# An antibody interface with an Imm33-like domain

Target, an Imm33-like domain-containing protein from Burkholderiales: MSDDQKNICQRFGAEYMPPEASQKVGISLGSLENLPLHAVRLSPENGTSGWYIYGGEYSTDADFYQPLHVAHLVQRCPNIVPYLALPPGWRVLLAPNYEDVWFDGGLLKDVTEGM

Starting antibody Fv, with heavy (HC) and light (LC) chains each numbered sequentially: VH: EVQLVESGGGLVQPGGSLRLSCAASGFDFSLYKMNWVRQAPGKGLEWVGEIGSKLYGYTTHYAESVKGRFTISRDDSKNSLYLQMNSLKTEDTAVYYCARDDGHLPRSAQPHPPDDPWGQGTTVTVSS VL: DIVMTQTPLSLSVTPGQPASISCKSSQSFRPIFGMTYFNWVLQKPGQSPQRLIYEVSNRASGVPDRFSGSGSGTDFTLKISRVEAEDVGVYYCMQNVKGLTFGQGTKLEIK

Computed backbone of the complex, before any changes:
């Protein structure tokens, strides 16, 4: 598990920053069967890892994400686990035979909600 | 350069059918969600429906006003988007545009210059 | 079922003067990622629509810097600092989070 996470960080030239198992992600459990799988890491706040995970199209609904401890992702969303050590600012998009992993510095700034 | 070209519009009687096409070039069509948007004479823009990319499983969604009568499809090998319109009503009279949707792009499709993501339109007239 | 409401619906402006168009959404578009999929579209007379502003405040390619967008949550604004004759047309706010939803349009004319 940690070896896979280190390998992913090395492949994409990212610093290795694993979350703690007790930290939480925001996860849309009801959307995970939809393609593609997304994960986005914002700056961590108040016990969160910064990770937000969903399938298919994103949603602005207030109830879209549920809190889940990082430790439970092995069972609930195993395909995302190798990517979890990517630092804040990183985005992941997965589908069958498709992987896109990139840094988005805009995630680390309050650049668009400033009103 | 991004181009979208609609065709297949014409005059049709109420209850009739028509199939519109949209030919895409200048970008990797297979990566994009595509939309149909229409504009009735003298009116504003109205969303008709969408079809997701292959990554999104080609899922479709429709405005309530056309659901059950219109079907959106695509052929990624031909860079083409289609709108099959059945049971046409006079209220369906409009210019129909295809439009590229940047909102759910993978990184390999970003950043695209926000060129003209709209075609020139094709006119559908439903009249007896 | 997002409703986008523009004000004003019509605007007559002397060339060189500023213009401002407001758009209010029935639902908040505060995505967790800090990204808001809110746009402004212009349809010039006799032309197809063209994108002016994407992601609230980013100008599309070739759009002059006299156009600026702002807003958050449910309230968004397009400003034109100095209206020119070529700016005539109908301006639509548009969201692309769930389908494409348009405001009613604001017709800008030169007086």
């Amino acid at each position: 598990m940690s070896d896979d996470q280190k390998n992913i960080c090395q492949r994409f030239g990212a610093e290795y920053m694993p979350p703690e198992a007790s930290q939480k992600v925001g996860i849309s459990l009801g959307s995970l069967e939809n393609l593609p799988l997304h994960a986005v890491r914002l700056s961590p706040e108040n016990g969160t890892s910064g990770w937000y995970i969903y399938g298919g199209e994103y949603s602005t609904d207030a109830d879209f994400y549920q809190p889940l401890h990082v430790a439970h992702l092995v069972q609930r969303c195993p395909n995302i686990v190798p990517y979890l050590a990517l630092p804040p600012g990183w985005r992941v998009l997965l589908a069958p035979n498709y992987e896109d992993v990139w840094f988005d510095g805009g995630l680390l700034k309050d650049v668009t909600e400033g009103m | 350069e991004v181009q979208l070209v609609e065709s297949g519009g014409g005059l049709v009687q109420p209850g009739g059918s028509l199939r519109l096409s949209c030919a895409a070039s200048g970008f990797d069509f297979s990566l994009y969600k595509m939309n149909w948007v229409r504009q009735a004479p003298g009116k504003g823009l109205e969303w008709v429906g969408e079809i997701g990319s292959k990554l999104y499983g080609y899922t479709t969604h429709y405005a309530e006003s056309v659901k059950g009568r219109f079907t959106i499809s695509r052929d990624d090998s031909k860079n083409s988007l289609y709108l099959q319109m059945n049971s046409l009503k006079t209220e369906d009279t409009a210019v129909y545009y295809c439009a590229r949707d940047d909102g759910h792009l993978p990184r390999s499709a970003q950043p695209h210059p926000p060129d003209d993501p709209w075609g020139q339109g094709t006119t559908v007239t439903v009249s007896s | 079922d997002i409703v986008m409401t523009q004000t004003p619906l019509s605007l007559s402006v002397t060339p060189g003067q500023p213009a401002s168009i407001s758009c209010k959404s029935s639902q908040s578009f505060r995505p967790i990622f800090g990204m808001t999929y809110f746009n402004w579209v212009l349809q010039k007379p006799g032309q197809s629509p063209q994108r002016l502003i994407y992601e609230v405040s980013n100008r599309a390619s070739g759009v002059p810097d006299r156009f600026s967008g702002s807003g958050s949550g449910t309230d968004f604004t397009l400003k034109i600092s100095r209206v020119e004759a070529e700016d005539v047309g109908v301006y639509y706010c548009m969201q692309n989070v769930k389908g494409l939803t348009f405001g009613q349009g604001t017709k800008l004319e030169i007086k």

All structures and effects of sequence changes described here are computed predictions, not measurements.

## Aromatic contacts and the target's strands

Round 1 pairs HC Y56F with LC Y37D, and the modelled interface deteriorates sharply. In the parent, the best design so far, HC Y56 of CDR-H2 lies against target P36, G56 and E57 and hydrogen-bonds to target H38. LC Y37 of CDR-L1 rests on target Y58. The swaps remove a hydroxyl from one site and replace a ring with a charge at the other. The variant cannot be placed reliably on the target, and neither swap can be blamed alone.

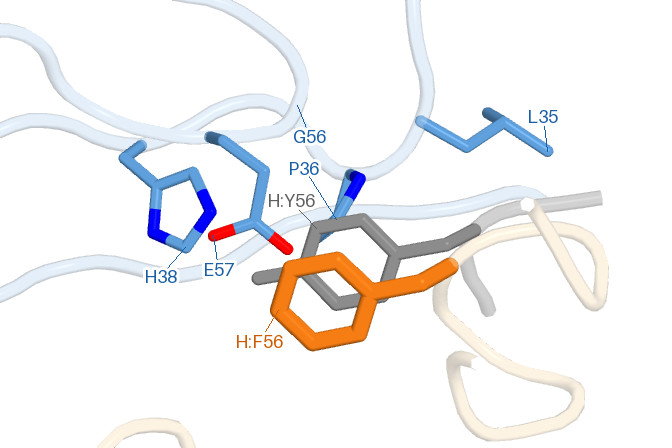
HC Y56F near target P36, H38 and E57, with the old side chain gray, the new one orange and target residues blue. Each close-up shows one of several predicted models, with close polar atoms joined by dashes; a bond that most other predictions lack is treated as absent in the text.

In round 2, HC R107M in CDR-H3 is expected to reduce affinity. Methionine keeps the arginine's packing against target W102, but the binder shifts and a backbone hydrogen bond to target D100 disappears. New LC contacts with target Y58 and Y65 do not compensate. A positive side chain may be the better neighbor for this acidic spot.

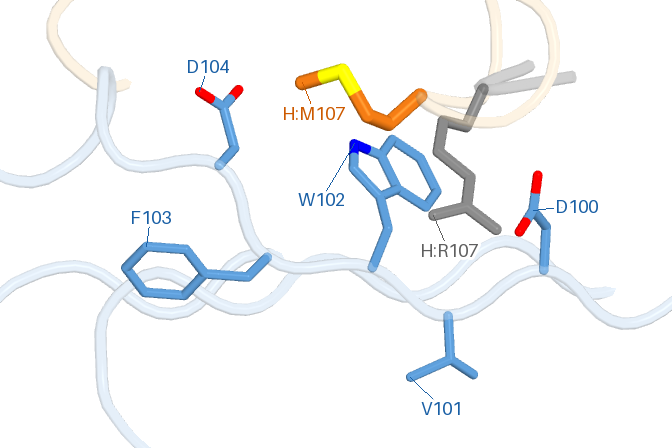
HC R107M beside target D100, V101 and W102.

Round 3 makes LC F33L in CDR-L1, and the result is expected to be a weaker binder. Phenylalanine spans a hydrophobic patch of target V40, L42, Y52, Y54 and L107. Leucine keeps V40 and Y54 and picks up target Y58, but loses the rest, suggesting that it is too small to cover the patch in this arrangement.

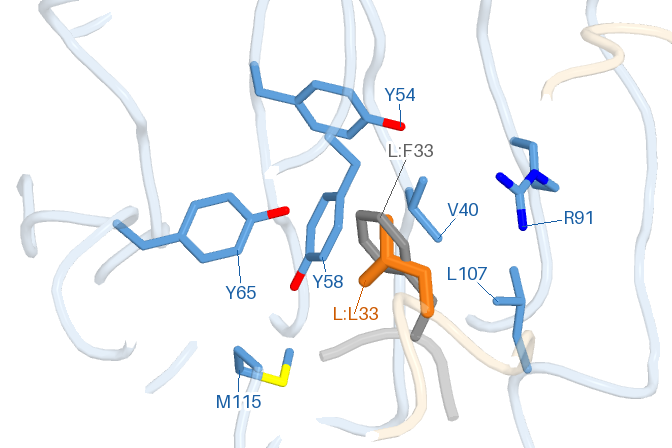
LC F33L among target V40, Y54, Y58 and L107.

With HC L55Y in round 4, the modelled interface deteriorates. Either side chain at this CDR-H2 position touches target Y98, but with tyrosine present, the adjacent HC Y56 loses its hydrogen bond to target H38. The extra bulk may disturb its neighbor while finding no new partner.

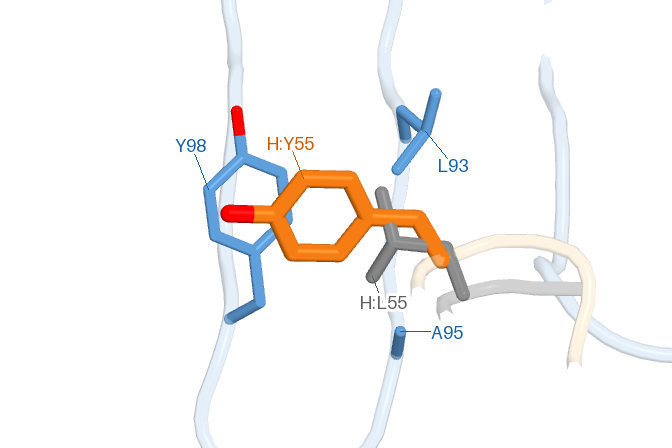
HC L55Y next to target L93, A95 and Y98.

## CDR-H3 and the hydrophobic patch

Round 5 introduces HC P106V in CDR-H3, which is expected to enhance affinity. Proline lies against target Y98, whereas valine meets target W102 as the binder resettles. HC S108 gains a hydrogen bond to target D100, and LC F33 reaches target Y58. In exchange, LC Y37 leaves that tyrosine and HC K33 loses its salt bridge to target E57. Releasing proline's backbone constraint may let the loop sit more comfortably. This variant becomes the parent.

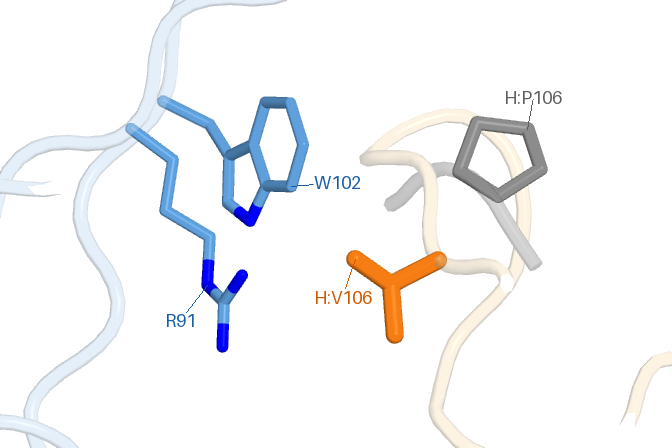
HC P106V near target R91 and W102, with the old binder superimposed on the new pose.

Round 6 combines HC H104N and HC S108R, and the design is expected to be a stronger binder. Asparagine preserves the histidine's packing on target Y58 and its hydrogen bond to that residue's backbone, while adding packing and a hydrogen bond with target E57. Arginine replaces the serine's hydrogen bonds to target D100 with a salt bridge and still touches target W102. Both CDR-H3 swaps offer a suitable partner to a carboxylate, but their contributions cannot be separated. Both are carried forward.

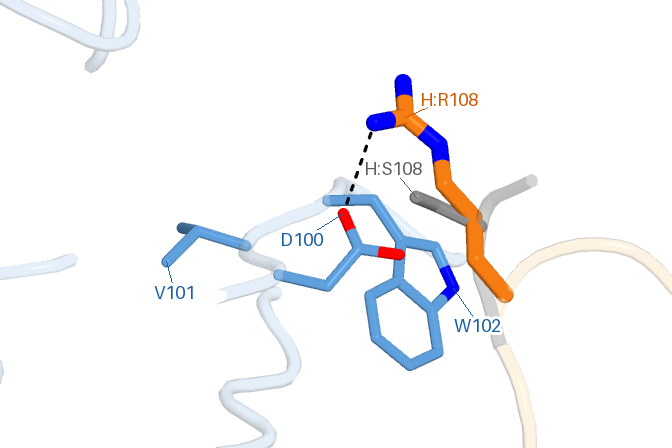
HC S108R alongside target D100, V101 and W102.

Round 7 applies LC F33L to this new parent, where it is expected to reduce affinity. Leucine holds on to target V40, Y54 and Y58 but gives up L42, Y52 and L107, and a backbone hydrogen bond moves from target Y58 to R91. As in round 3, poorer coverage of the hydrophobic patch is the likely cost.

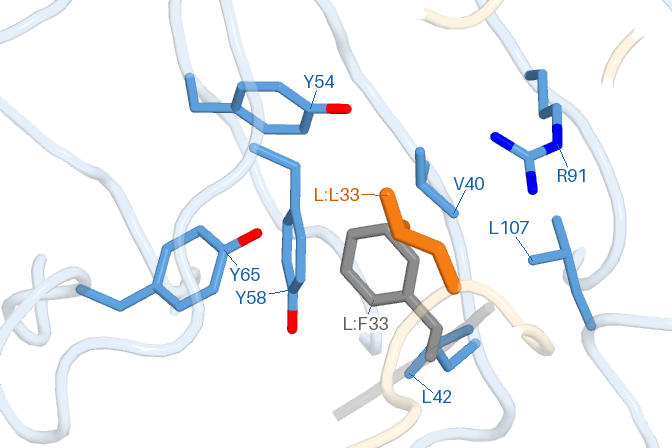
LC F33L with target V40, L42, Y54, Y58 and R91.

HC V106P restores the original proline in round 8, and the modelled interface deteriorates. Proline retains the valine's contact with target W102 and even adds target H38. However, the binder moves and HC N104 loses its hydrogen bond to target E57. This supports the idea that HC position 106 acts through loop shape more than through its own contacts.

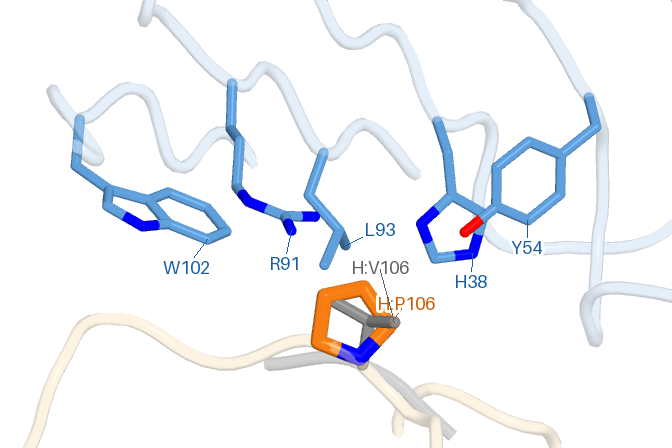
HC V106P near target H38, R91 and W102.

## CDR-L1 and the target's tyrosines

Round 9 brings LC T36R in CDR-L1, a swap expected to enhance affinity. Neither threonine nor arginine makes a lasting contact with the target, so direct interactions do not explain the result. The binder does reposition: HC L105 gains packing against target H38 and R91, HC R107 settles against target D100, and HC L55 leaves target L93. The benefit may therefore be indirect. The swap joins the parent.

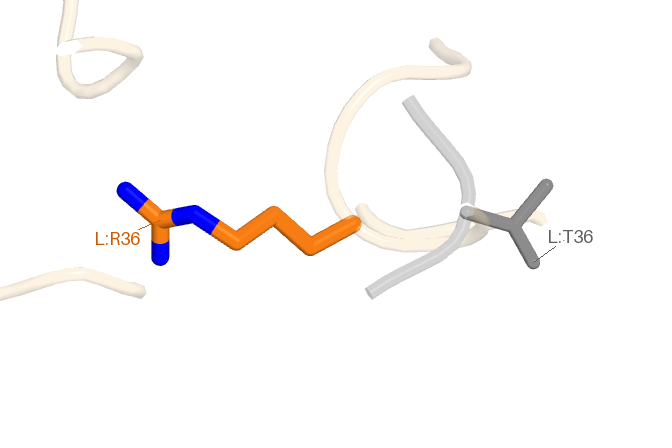
LC T36R with the old binder superimposed on the new pose and no target residue near enough to draw.

In round 10, LC F33L is made on the updated parent, and predicted affinity is essentially unchanged. Phenylalanine now touches target V40, L42, Y52, Y58 and Y65, and leucine reaches all of these except Y65. Its hold on target L42 and Y52, which it lacks in rounds 3 and 7, may explain why it is tolerated here. The parent keeps phenylalanine.

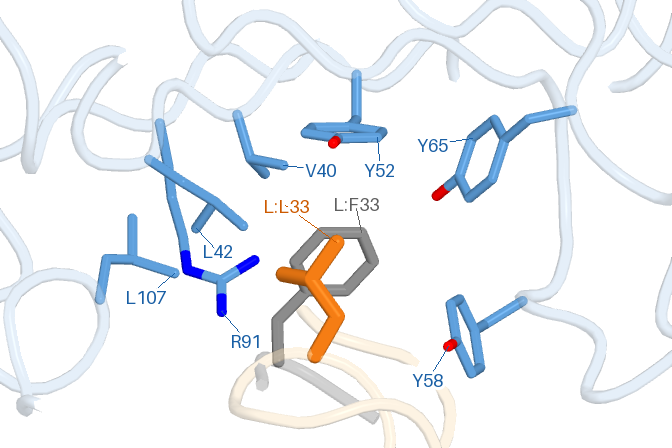
LC F33L among target V40, L42, Y52, Y58 and Y65.

The round 11 variant, LC Y37W, is expected to be a weaker binder. Tryptophan rests on target Y58 just as tyrosine does, but the binder shifts, separating HC L105 from target H38 and LC I32 from target V111. The larger ring seems to be accommodated at the expense of packing elsewhere.

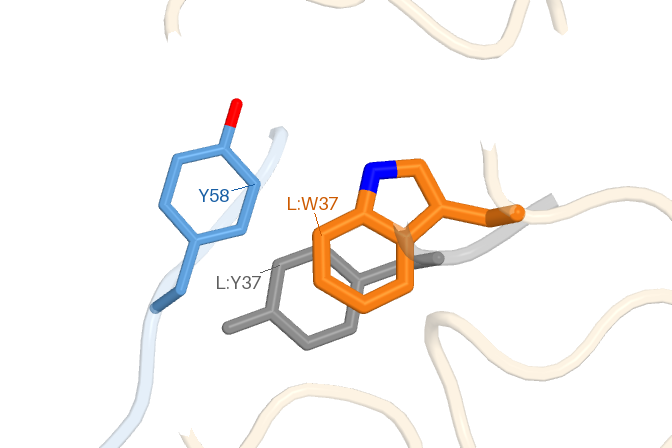
LC Y37W beside target Y58.

## The middle of CDR-H3

Round 12 joins HC L105T to HC V106P, and the modelled interface deteriorates. In the parent, leucine lies against target H38 and R91, while valine only grazes target L93 and Y98. After the swaps, proline takes over the leucine's partners and threonine meets target E57, which loses its hydrogen bond from HC N104. The salt bridge to target D100 passes from HC R107 to HC R108. Proline alone costs the same hydrogen bond in round 8, so it is a plausible cause, but threonine's share is unknown.

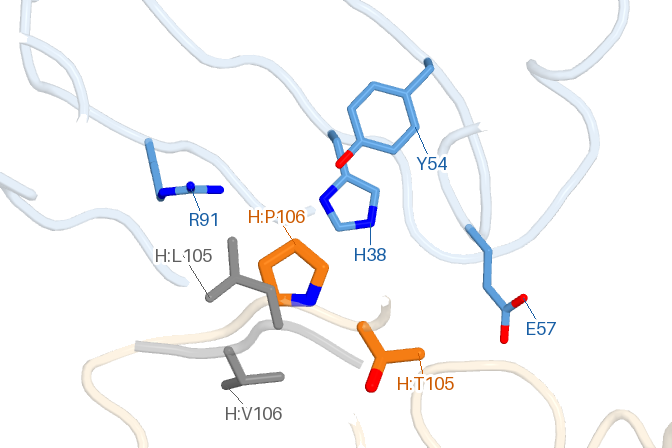
HC L105T and HC V106P near target H38, E57 and R91, with the old binder superimposed on the new pose.

HC V106M, in round 13, is expected to reduce affinity. Methionine packs against target L93, Y98 and W102, engaging far more fully than valine. Yet HC L105 loses target H38 and R91, and LC R36 ends up near the like charge of target R91. The long side chain may gain its contacts by displacing more useful ones.

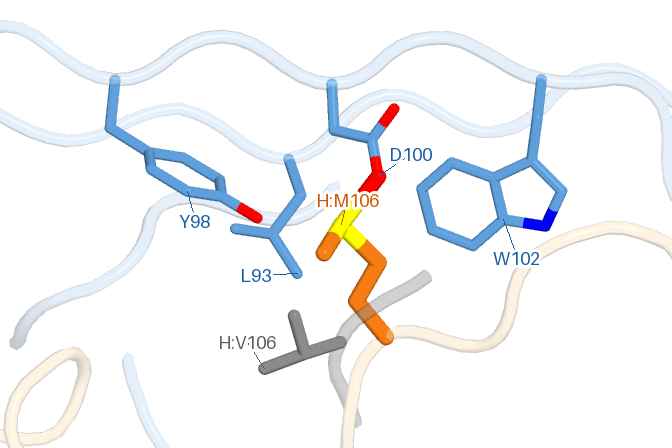
HC V106M with target L93, Y98 and W102.

Round 14 makes HC L105I, and the modelled interface is about as good as before. Isoleucine keeps the leucine's contact with target H38 and trades target R91 for W102. Either branched hydrophobic side chain appears to serve, and the parent retains leucine.

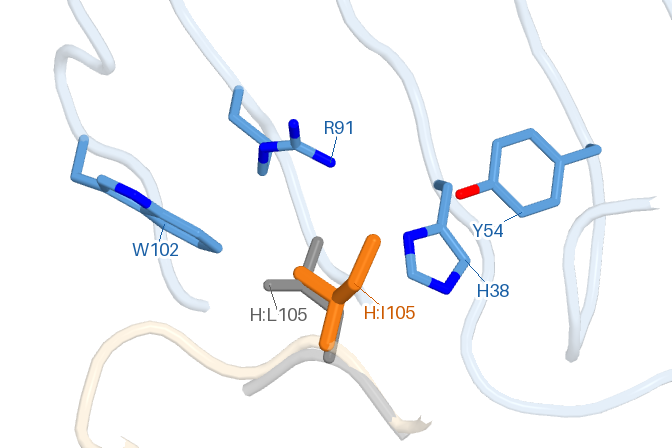
HC L105I near target H38, R91 and W102.

## The interface as a whole

The best design comes from round 9 and carries HC H104N, HC P106V, HC S108R and LC T36R. It is expected to be a much stronger binder than the starting antibody, and its interface is predicted with confidence.

Final sequence: VH: EVQLVESGGGLVQPGGSLRLSCAASGFDFSLYKMNWVRQAPGKGLEWVGEIGSKLYGYTTHYAESVKGRFTISRDDSKNSLYLQMNSLKTEDTAVYYCARDDGNLVRRAQPHPPDDPWGQGTTVTVSS VL: DIVMTQTPLSLSVTPGQPASISCKSSQSFRPIFGMRYFNWVLQKPGQSPQRLIYEVSNRASGVPDRFSGSGSGTDFTLKISRVEAEDVGVYYCMQNVKGLTFGQGTKLEIK

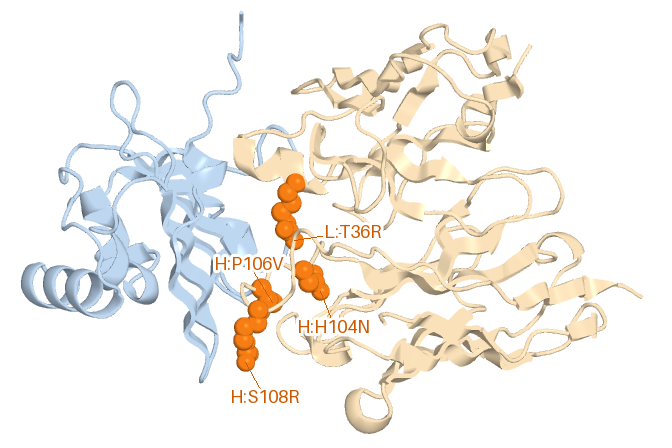
The final complex, with the target pale blue, the binder pale orange and side chains that differ from the start as orange spheres.

The predictions favor polar partners for the target's acidic residues. In the final design, HC K33 and HC N104 engage target E57, and HC R107 forms a salt bridge with target D100, a role HC R108 fills in some related designs. Arginine is also favored at LC 36, although it has no steady partner.

They also favor broad hydrophobic coverage around target V40, L42 and Y52, which phenylalanine at LC 33 supplies more dependably than leucine. Tyrosine at LC 37 suits target Y58, and leucine or isoleucine at HC 105 suits target H38. HC Y56 hydrogen-bonds to that histidine, though its importance is not tested alone.

At HC 106, the predictions prefer compact valine to rigid proline or long methionine. They likewise argue against methionine at HC 107, tyrosine at HC 55 and tryptophan at LC 37. On this surface, a swap can keep or add contacts of its own and still lower predicted affinity, apparently by unsettling those of other residues.